The target was the bacterial enamine deaminase RidA (YjgF/YER057c/UK114 family).

Target sequence: MSHTLTNPPTLHDPVGFGYSHLAAAPAPDLVFVAGQYASGPDGGVPSADFAEQVELSFANLGTALAAAGLGFEHVARLGTYIVDHDEAKLEALLRVITRIWGEHPPAQTLLGVARLALPDMLFEVDAVAVRP

Starting minibinder sequence: SNFYKLSSEQQKFYTDFLSNFGEEVAKLVKEYNSAEELMDYILENHGDYLKSLKSIQDAEDFLLPYFTYFGLSEEEKEIMRKELREFLNQ

A model of the two together, with the target as the first chain:
């Protein structure tokens, strides 16, 4: 077990919002995963569709984790960044998080941002993972 | 929103798919020239998983990393969606 997810009863229940309040690991072996986006073969962003970008961004996150010998279950914390955040985009993100983690989503900070590093980027995700 | 919850086994298949996606598409970009060939590959290698899903939305969402990675046109996406729906109706 890489980390323990905890949601104190003195805070609201965050799981339905797609996150956990705390992810704890004693003496952790940490892997920091740089922000992943919907990069195609040349590093450009081939699609202008938000849901398409979220799905490929998480696939690219999976690829990065696998290169470190890790899976999505080792992710303790996500950072998620949505250009011009709205409820429909939040729903698209929540659908992917729920498919990956079900009832045990990582800790998370979600930000609405004006722009990301490339003008066609609509979504970015970074992670902190823990080697068991 | 009302989306289908995956079983633990379906989640494992999906997360394994995502973890392997980079290696899979690195091979595909060298070998496939059409949306039809791409969809044939997907059905051959992931068809059992796709049939296990009870939500057409989840099955169509499975195509989205491919749509983005290969930069498919709207016409190409529709070809793949039609083939998916035909496959699921068998």
């Amino acid at each position: 077990m890489s980390h323990t997810l905890t949601n104190p009863p003195t805070l609201h229940d965050p799981v339905g919002f797609g996150y956990s309040h705390l992810a704890a690991a004693p003496a952790p072996d940490l892997v920091f995963v740089a922000g992943q986006y919907a990069s195609g073969p040349d590093g450009g962003v081939p699609s202008a569709d938000f849901a398409e970008q979220v799905e490929l961004s998480f696939a690219n996150l999976g690829t990065a984790l696998a290169a470190a010998g890790l899976g999505f279950e080792h992710v303790a914390r996500l950072g998620t960044y949505i250009v011009d955040h709205d409820e429909a985009k939040l729903e698209a993100l929540l659908r992917v998080i729920t498919r990956i983690w079900g009832e045990h989503p990582p800790a998370q900070t979600l930000l609405g941002v004006a722009r990301l590093a490339l003008p066609d980027m609509l979504f970015e995700v970074d992670a902190v993972a823990v080697r068991p | 929103s009302n989306f289908y919850k995956l079983s633990s086994e379906q989640q494992k298949f999906y997360t394994d798919f995502l973890s392997n996606f980079g290696e899979e598409v690195a091979k595909l970009v060298k070998e496939y020239n059409s949306a039809e060939e791409l969809m044939d590959y997907i059905l051959e290698n992931h068809g059992d998983y796709l049939k296990s899903l009870k939500s057409i939305q989840d099955a169509e969402d499975f195509l989205l990393p491919y749509f983005t990675y290969f930069g498919l046109s709207e016409e190409e996406k529709e070809i793949m969606r039609k083939e998916l729906r035909e496959f699921l109706n068998q």

All structures and effects on binding were computational predictions, and none was measured experimentally.

The first step, L6G, gave a large predicted loss relative to the starting design. Binder Leu6, in the loop before helix 1, had rested against target Arg99, and the glycine variant could not be placed reliably on the target. Glycine removes the side chain and frees the backbone, either of which may have loosened this loop.

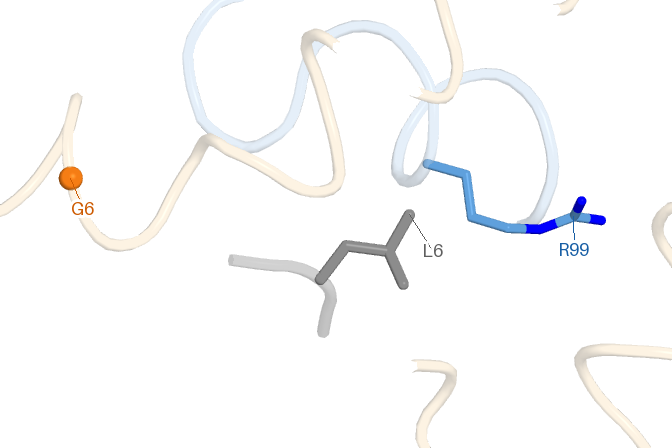
L6G laid onto the earlier design's pose near target Arg99, with the old side chain in gray, the new residue in orange and the target in blue. Each close-up shows one of several predicted models, with close polar atoms joined by dashes; only those that persist from model to model count as bonds in the text.

Q11W, in helix 1, also produced a large predicted loss. Binder Gln11 had only grazed the target segment from Arg99 to Gly102, yet with tryptophan no dependable binding mode emerged. The bulky indole may have been too large for the space beside that segment.

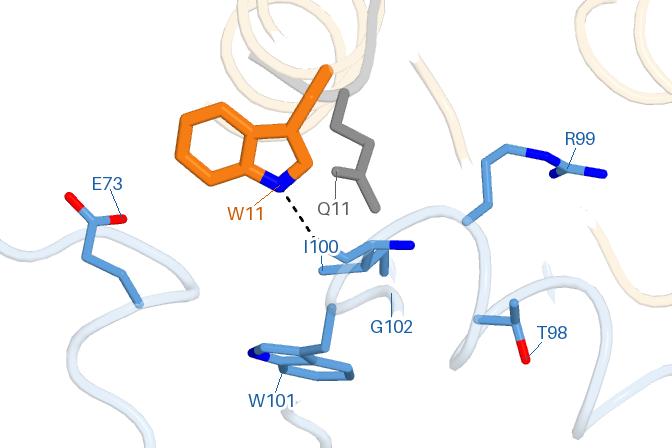
Q11W with target Glu73 and Thr98 through Gly102.

The charge reversal K77D led to a predicted loss. From helix 4, binder Lys77 had formed a salt bridge with target Glu52. The variant's placement was uncertain, but aspartate would be expected to turn that attraction into repulsion.

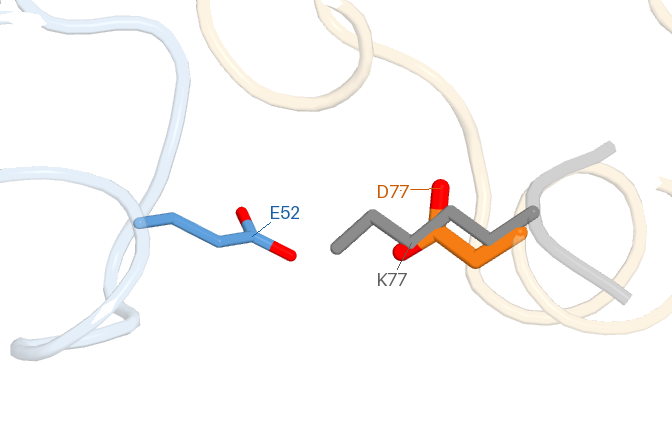
K77D with target Glu52.

With P65L, predicted binding was essentially unchanged, and the starting design remained the running best. In binder helix 3, leucine kept the proline's contacts with target Glu55 and Leu56 and also reached Ala59, while binder Thr68 gained a hydrogen bond to target Glu52. However, binder Phe21 lost its packing against target Leu56 and Ala59, and Thr68 its packing against Leu56. The larger side chain appeared to take over surface that its neighbours had already covered.

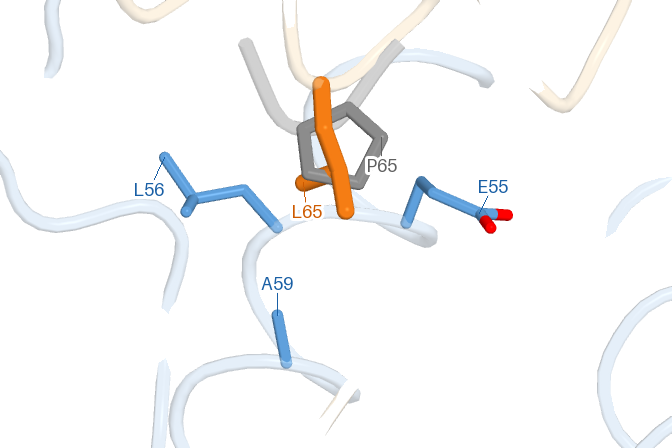
P65L with target Glu55, Leu56 and Ala59.

Y69A yielded a predicted gain and became the running best. Binder Tyr69, in helix 3, had leaned on Pro41 in a target loop, whereas alanine made no lasting contact. Elsewhere, binder Ser19 met target Gly62 and binder Thr68 gained a hydrogen bond to target Glu52, although binder Tyr14 lost its bond to target Arg99. Removing the ring may have let the binder settle better against the target's helices.

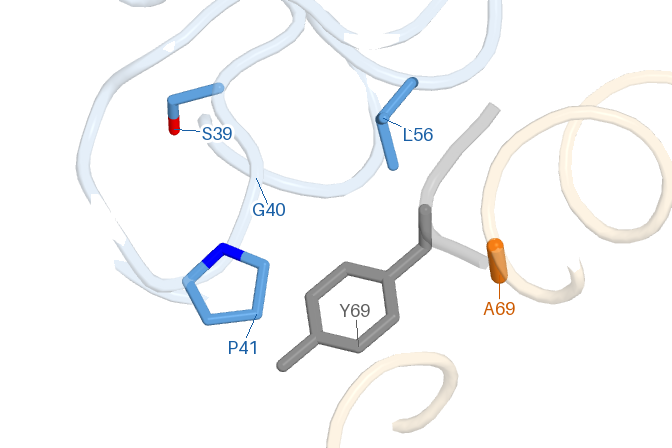
Y69A with target Ser39, Gly40, Pro41 and Leu56.

The next step, L6P/Q11L, resulted in a predicted loss. Binder Pro6 touched target Thr98 and Gly102 instead of Arg99, and binder Leu11 lay against target Ile100 and Trp101 but could not make the glutamine's hydrogen bond to the Ile100 backbone. Binder Phe3 also came away from target Glu91 and Arg95, as did binder Ser19 from target Gly62. The new nonpolar contacts apparently did not compensate, though neither substitution could be blamed individually.

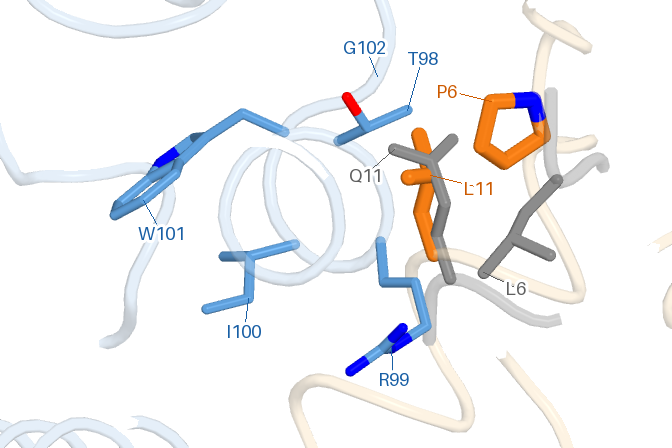
L6P/Q11L with target Thr98 through Gly102.

K77A caused a large predicted loss. Alanine could not maintain the salt bridge to target Glu52, and the complex was no longer modelled with confidence. Because both a neutral and an acidic replacement had fared poorly, the positive side chain of binder Lys77 probably mattered in itself.

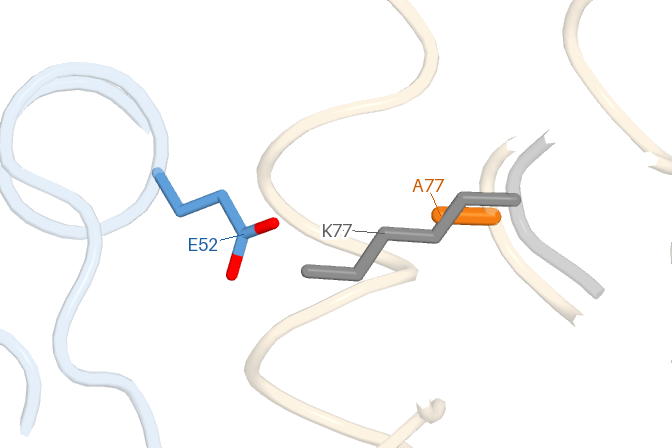
K77A with target Glu52.

V29K made no appreciable difference to predicted binding and was not kept at this step. Neither valine nor lysine at this helix 1 position engaged the target consistently, which probably explained why the added charge was tolerated.

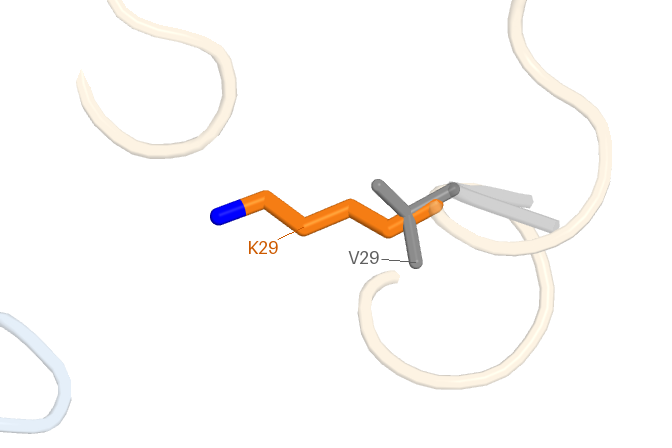
V29K, with no target residue close enough to be drawn.

For D58E, the outcome was a predicted loss. Binder Asp58, in helix 3, had both packed against target Arg99 and paired with its charge, and glutamate retained only the salt bridge. Binder Tyr14 regained its hydrogen bond to that arginine, while binder Ser19 lost contact with target Gly62. With the charge preserved, the result suggested that the extra methylene spoiled a close fit.

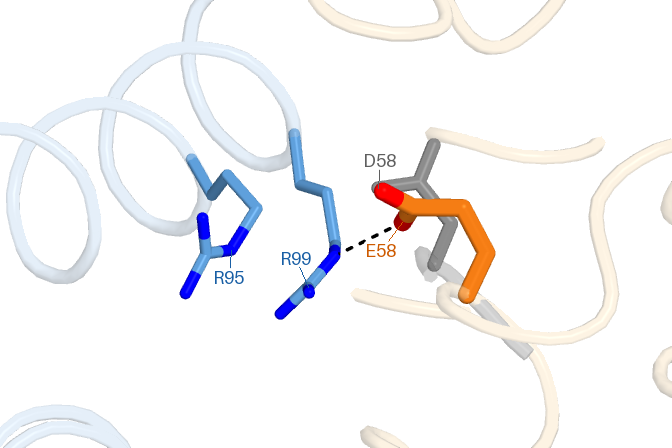
D58E with target Arg95 and Arg99.

T15Q/V29K brought a predicted gain, and both substitutions were carried forward. In helix 1, binder Gln15 kept the threonine's packing against target Phe72 and Ile100 and added a hydrogen bond to the Ile100 backbone. Binder Lys29 still had no stable partner on the target, and binder Phe3 lost contact with target Glu91. Since V29K alone had been neutral in the same background, T15Q was the likely source of the gain, plausibly because its longer side chain could reach the backbone.

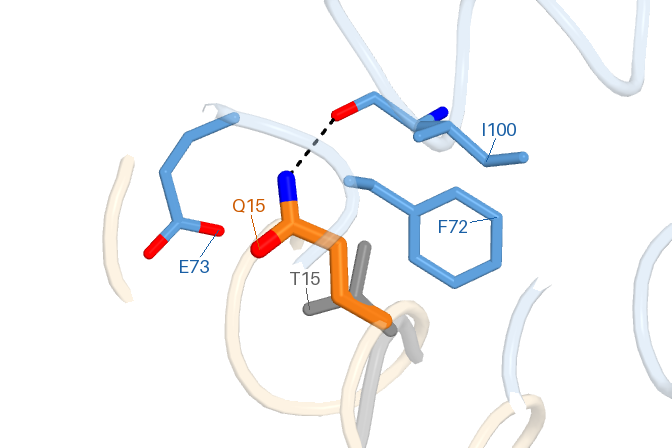
T15Q with target Phe72, Glu73 and Ile100.

The reversion A69Y gave a predicted loss against the new running best. Tyrosine again touched target Pro41. Binder Gln11 and Thr68 gained hydrogen bonds to the backbones of target Ile100 and Glu52, respectively, and binder Leu18 reached target Phe58. These added contacts did not explain the loss, but alanine had now been preferred at position 69 in two backgrounds.

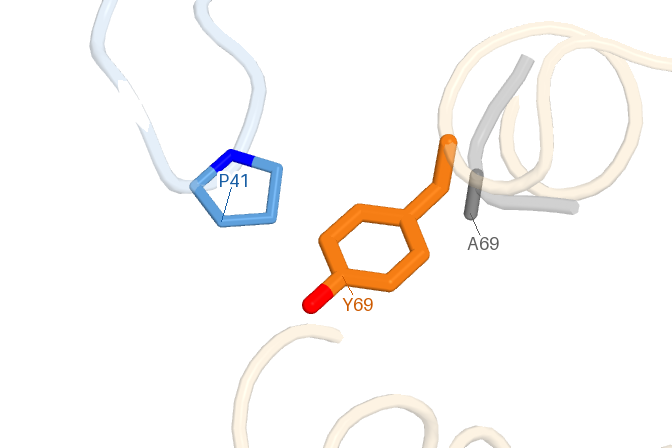
A69Y with target Pro41.

Y14W/D61Y incurred a large predicted loss, and no reliable complex was obtained. Binder Tyr14 had hydrogen-bonded to target Glu55 and lain against Arg99 and Ile100, while binder Asp61, in helix 3, had formed salt bridges with target Arg95 and Arg99 despite the like charge of nearby Glu55. The pair removed both the original hydroxyl and the carboxylate while adding bulk, so the contributions could not be separated.

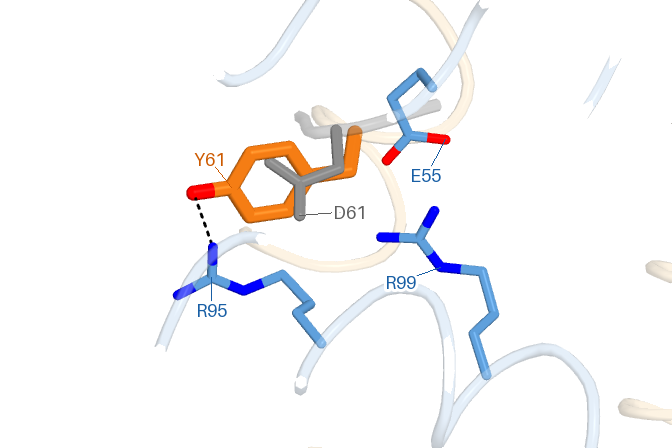
D61Y with target Glu55, Arg95 and Arg99.

With L18K, the predicted loss was again large. Binder Leu18, in helix 1, had nestled among target Ala59, Phe72 and Ile100, and the lysine variant had no well-defined position on the target. Burying a charge in this nonpolar patch was probably too costly.

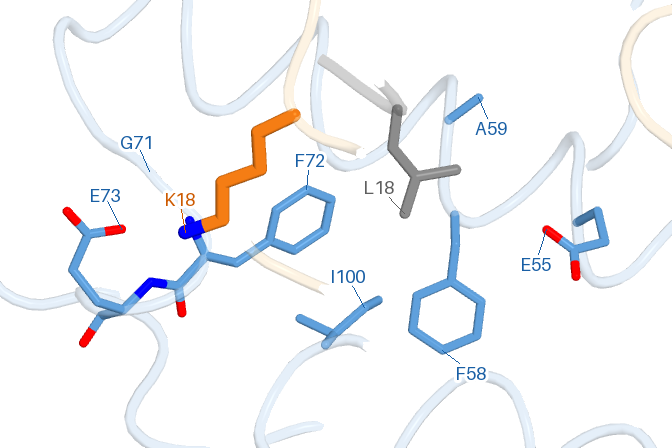
L18K laid onto the earlier design's pose, with target residues including Phe58, Ala59, Phe72 and Ile100.

T68A delivered a predicted gain and was adopted into the running best. Binder Thr68 had touched target Pro46, Ser47 and Leu56 and hydrogen-bonded to Glu52. Alanine gave up the loop contacts and the hydrogen bond, sitting against Glu52 and Leu56, and binder Gln11 gained a hydrogen bond to the target Ile100 backbone. As at position 69, a small side chain may have helped helix 3 to seat.

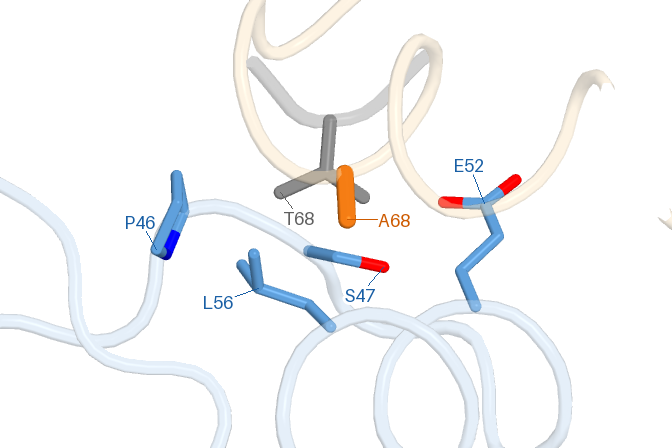
T68A with target Pro46, Ser47, Glu52 and Leu56.

K5D, in the binder's N-terminal loop, registered a predicted loss. Lysine had formed a salt bridge with target Glu103, whereas aspartate, presumably repelled, made no persistent contact. Binder Tyr4 picked up packing with target Val15 and hydrogen bonds to the Val15 and Gly16 backbone, but binder Gln11 lost its bond to target Ile100. The loop's new contacts apparently could not replace the old ones.

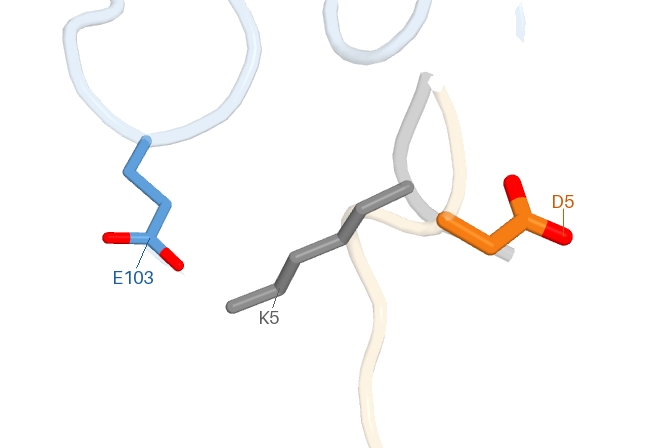
K5D with target Glu103.

Y14W/S19H, both in helix 1, came with a large predicted loss. Binder Trp14 still lay against target Arg99 but lacked the tyrosine's hydrogen bond to Glu55 and its packing with Ile100. Binder His19 left target Gly62 for Ala66 and a hydrogen bond to the Leu70 backbone. Binder Gln11 switched its backbone partner from target Ile100 to Gly102, and binder Asp58 no longer packed against target Arg99. Both steps containing Y14W had fared very poorly, which cast suspicion on tryptophan, although it was never tested alone.

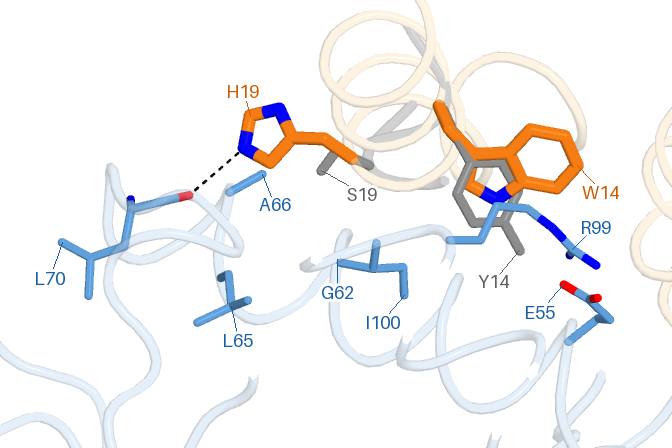
Y14W/S19H with target residues including Glu55, Gly62, Ala66, Leu70, Arg99 and Ile100.

L64A led to a predicted loss. Binder Leu64 had spanned target Ala51, Glu52 and Glu55, and alanine no longer reached Ala51. Unlike positions 68 and 69 further along helix 3, this site seemed to need the coverage of a larger nonpolar side chain.

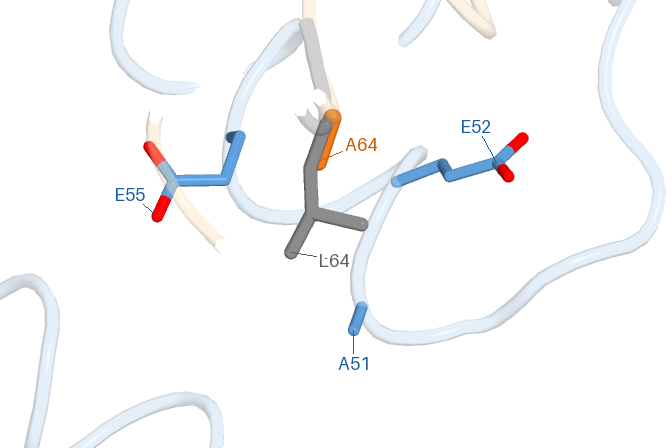
L64A with target Ala51, Glu52 and Glu55.

F67N left predicted binding about level and was not retained. In helix 3, binder Asn67 kept the phenylalanine's contact with target Glu52 and added a hydrogen bond to it. The aromatic ring therefore seemed dispensable, and the new bond offered no net advantage.

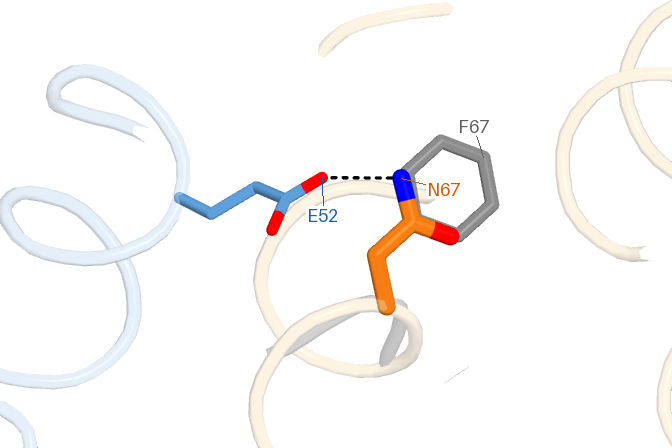
F67N with target Glu52.

The best design overall carried T15Q/V29K/T68A/Y69A and showed a large predicted gain over the start, with a confidently modelled interface.

Final minibinder sequence: SNFYKLSSEQQKFYQDFLSNFGEEVAKLKKEYNSAEELMDYILENHGDYLKSLKSIQDAEDFLLPYFAAFGLSEEEKEIMRKELREFLNQ

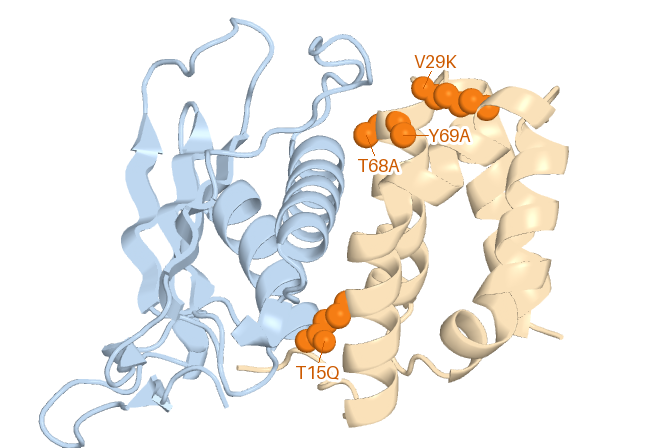
The final complex, with the target in pale blue, the binder in pale orange and the side chains that differ from the start as orange spheres.

Taken together, the predictions favored a binder that covered the target's nonpolar patch with helix 1 and matched the surrounding charges. On helix 1, they favored hydrophobic Leu18 against target Ala59, Phe72 and Ile100, with glutamines at binder positions 11 and 15 bonding to the Ile100 backbone. Tyrosine at binder position 14, linking target Glu55, Arg99 and Ile100, and aspartate at 61, facing target Arg95 and Arg99, also appeared preferable, though only from paired substitutions. Target Arg99 was best served by binder Leu6 and the short acidic Asp58, while target Glu103 and Glu52 called for lysines at binder positions 5 and 77.

On helix 3, the predictions favored leucine at position 64 but small side chains at 68 and 69. Binder positions 29, 65 and 67 tolerated the substitutions tried. The changes to avoid, by these predictions, were removing or reversing the paired charges, placing a charge at position 18, trimming Leu6 or Leu64, lengthening Asp58, and putting bulky aromatics at 11 or 69, or possibly tryptophan at 14.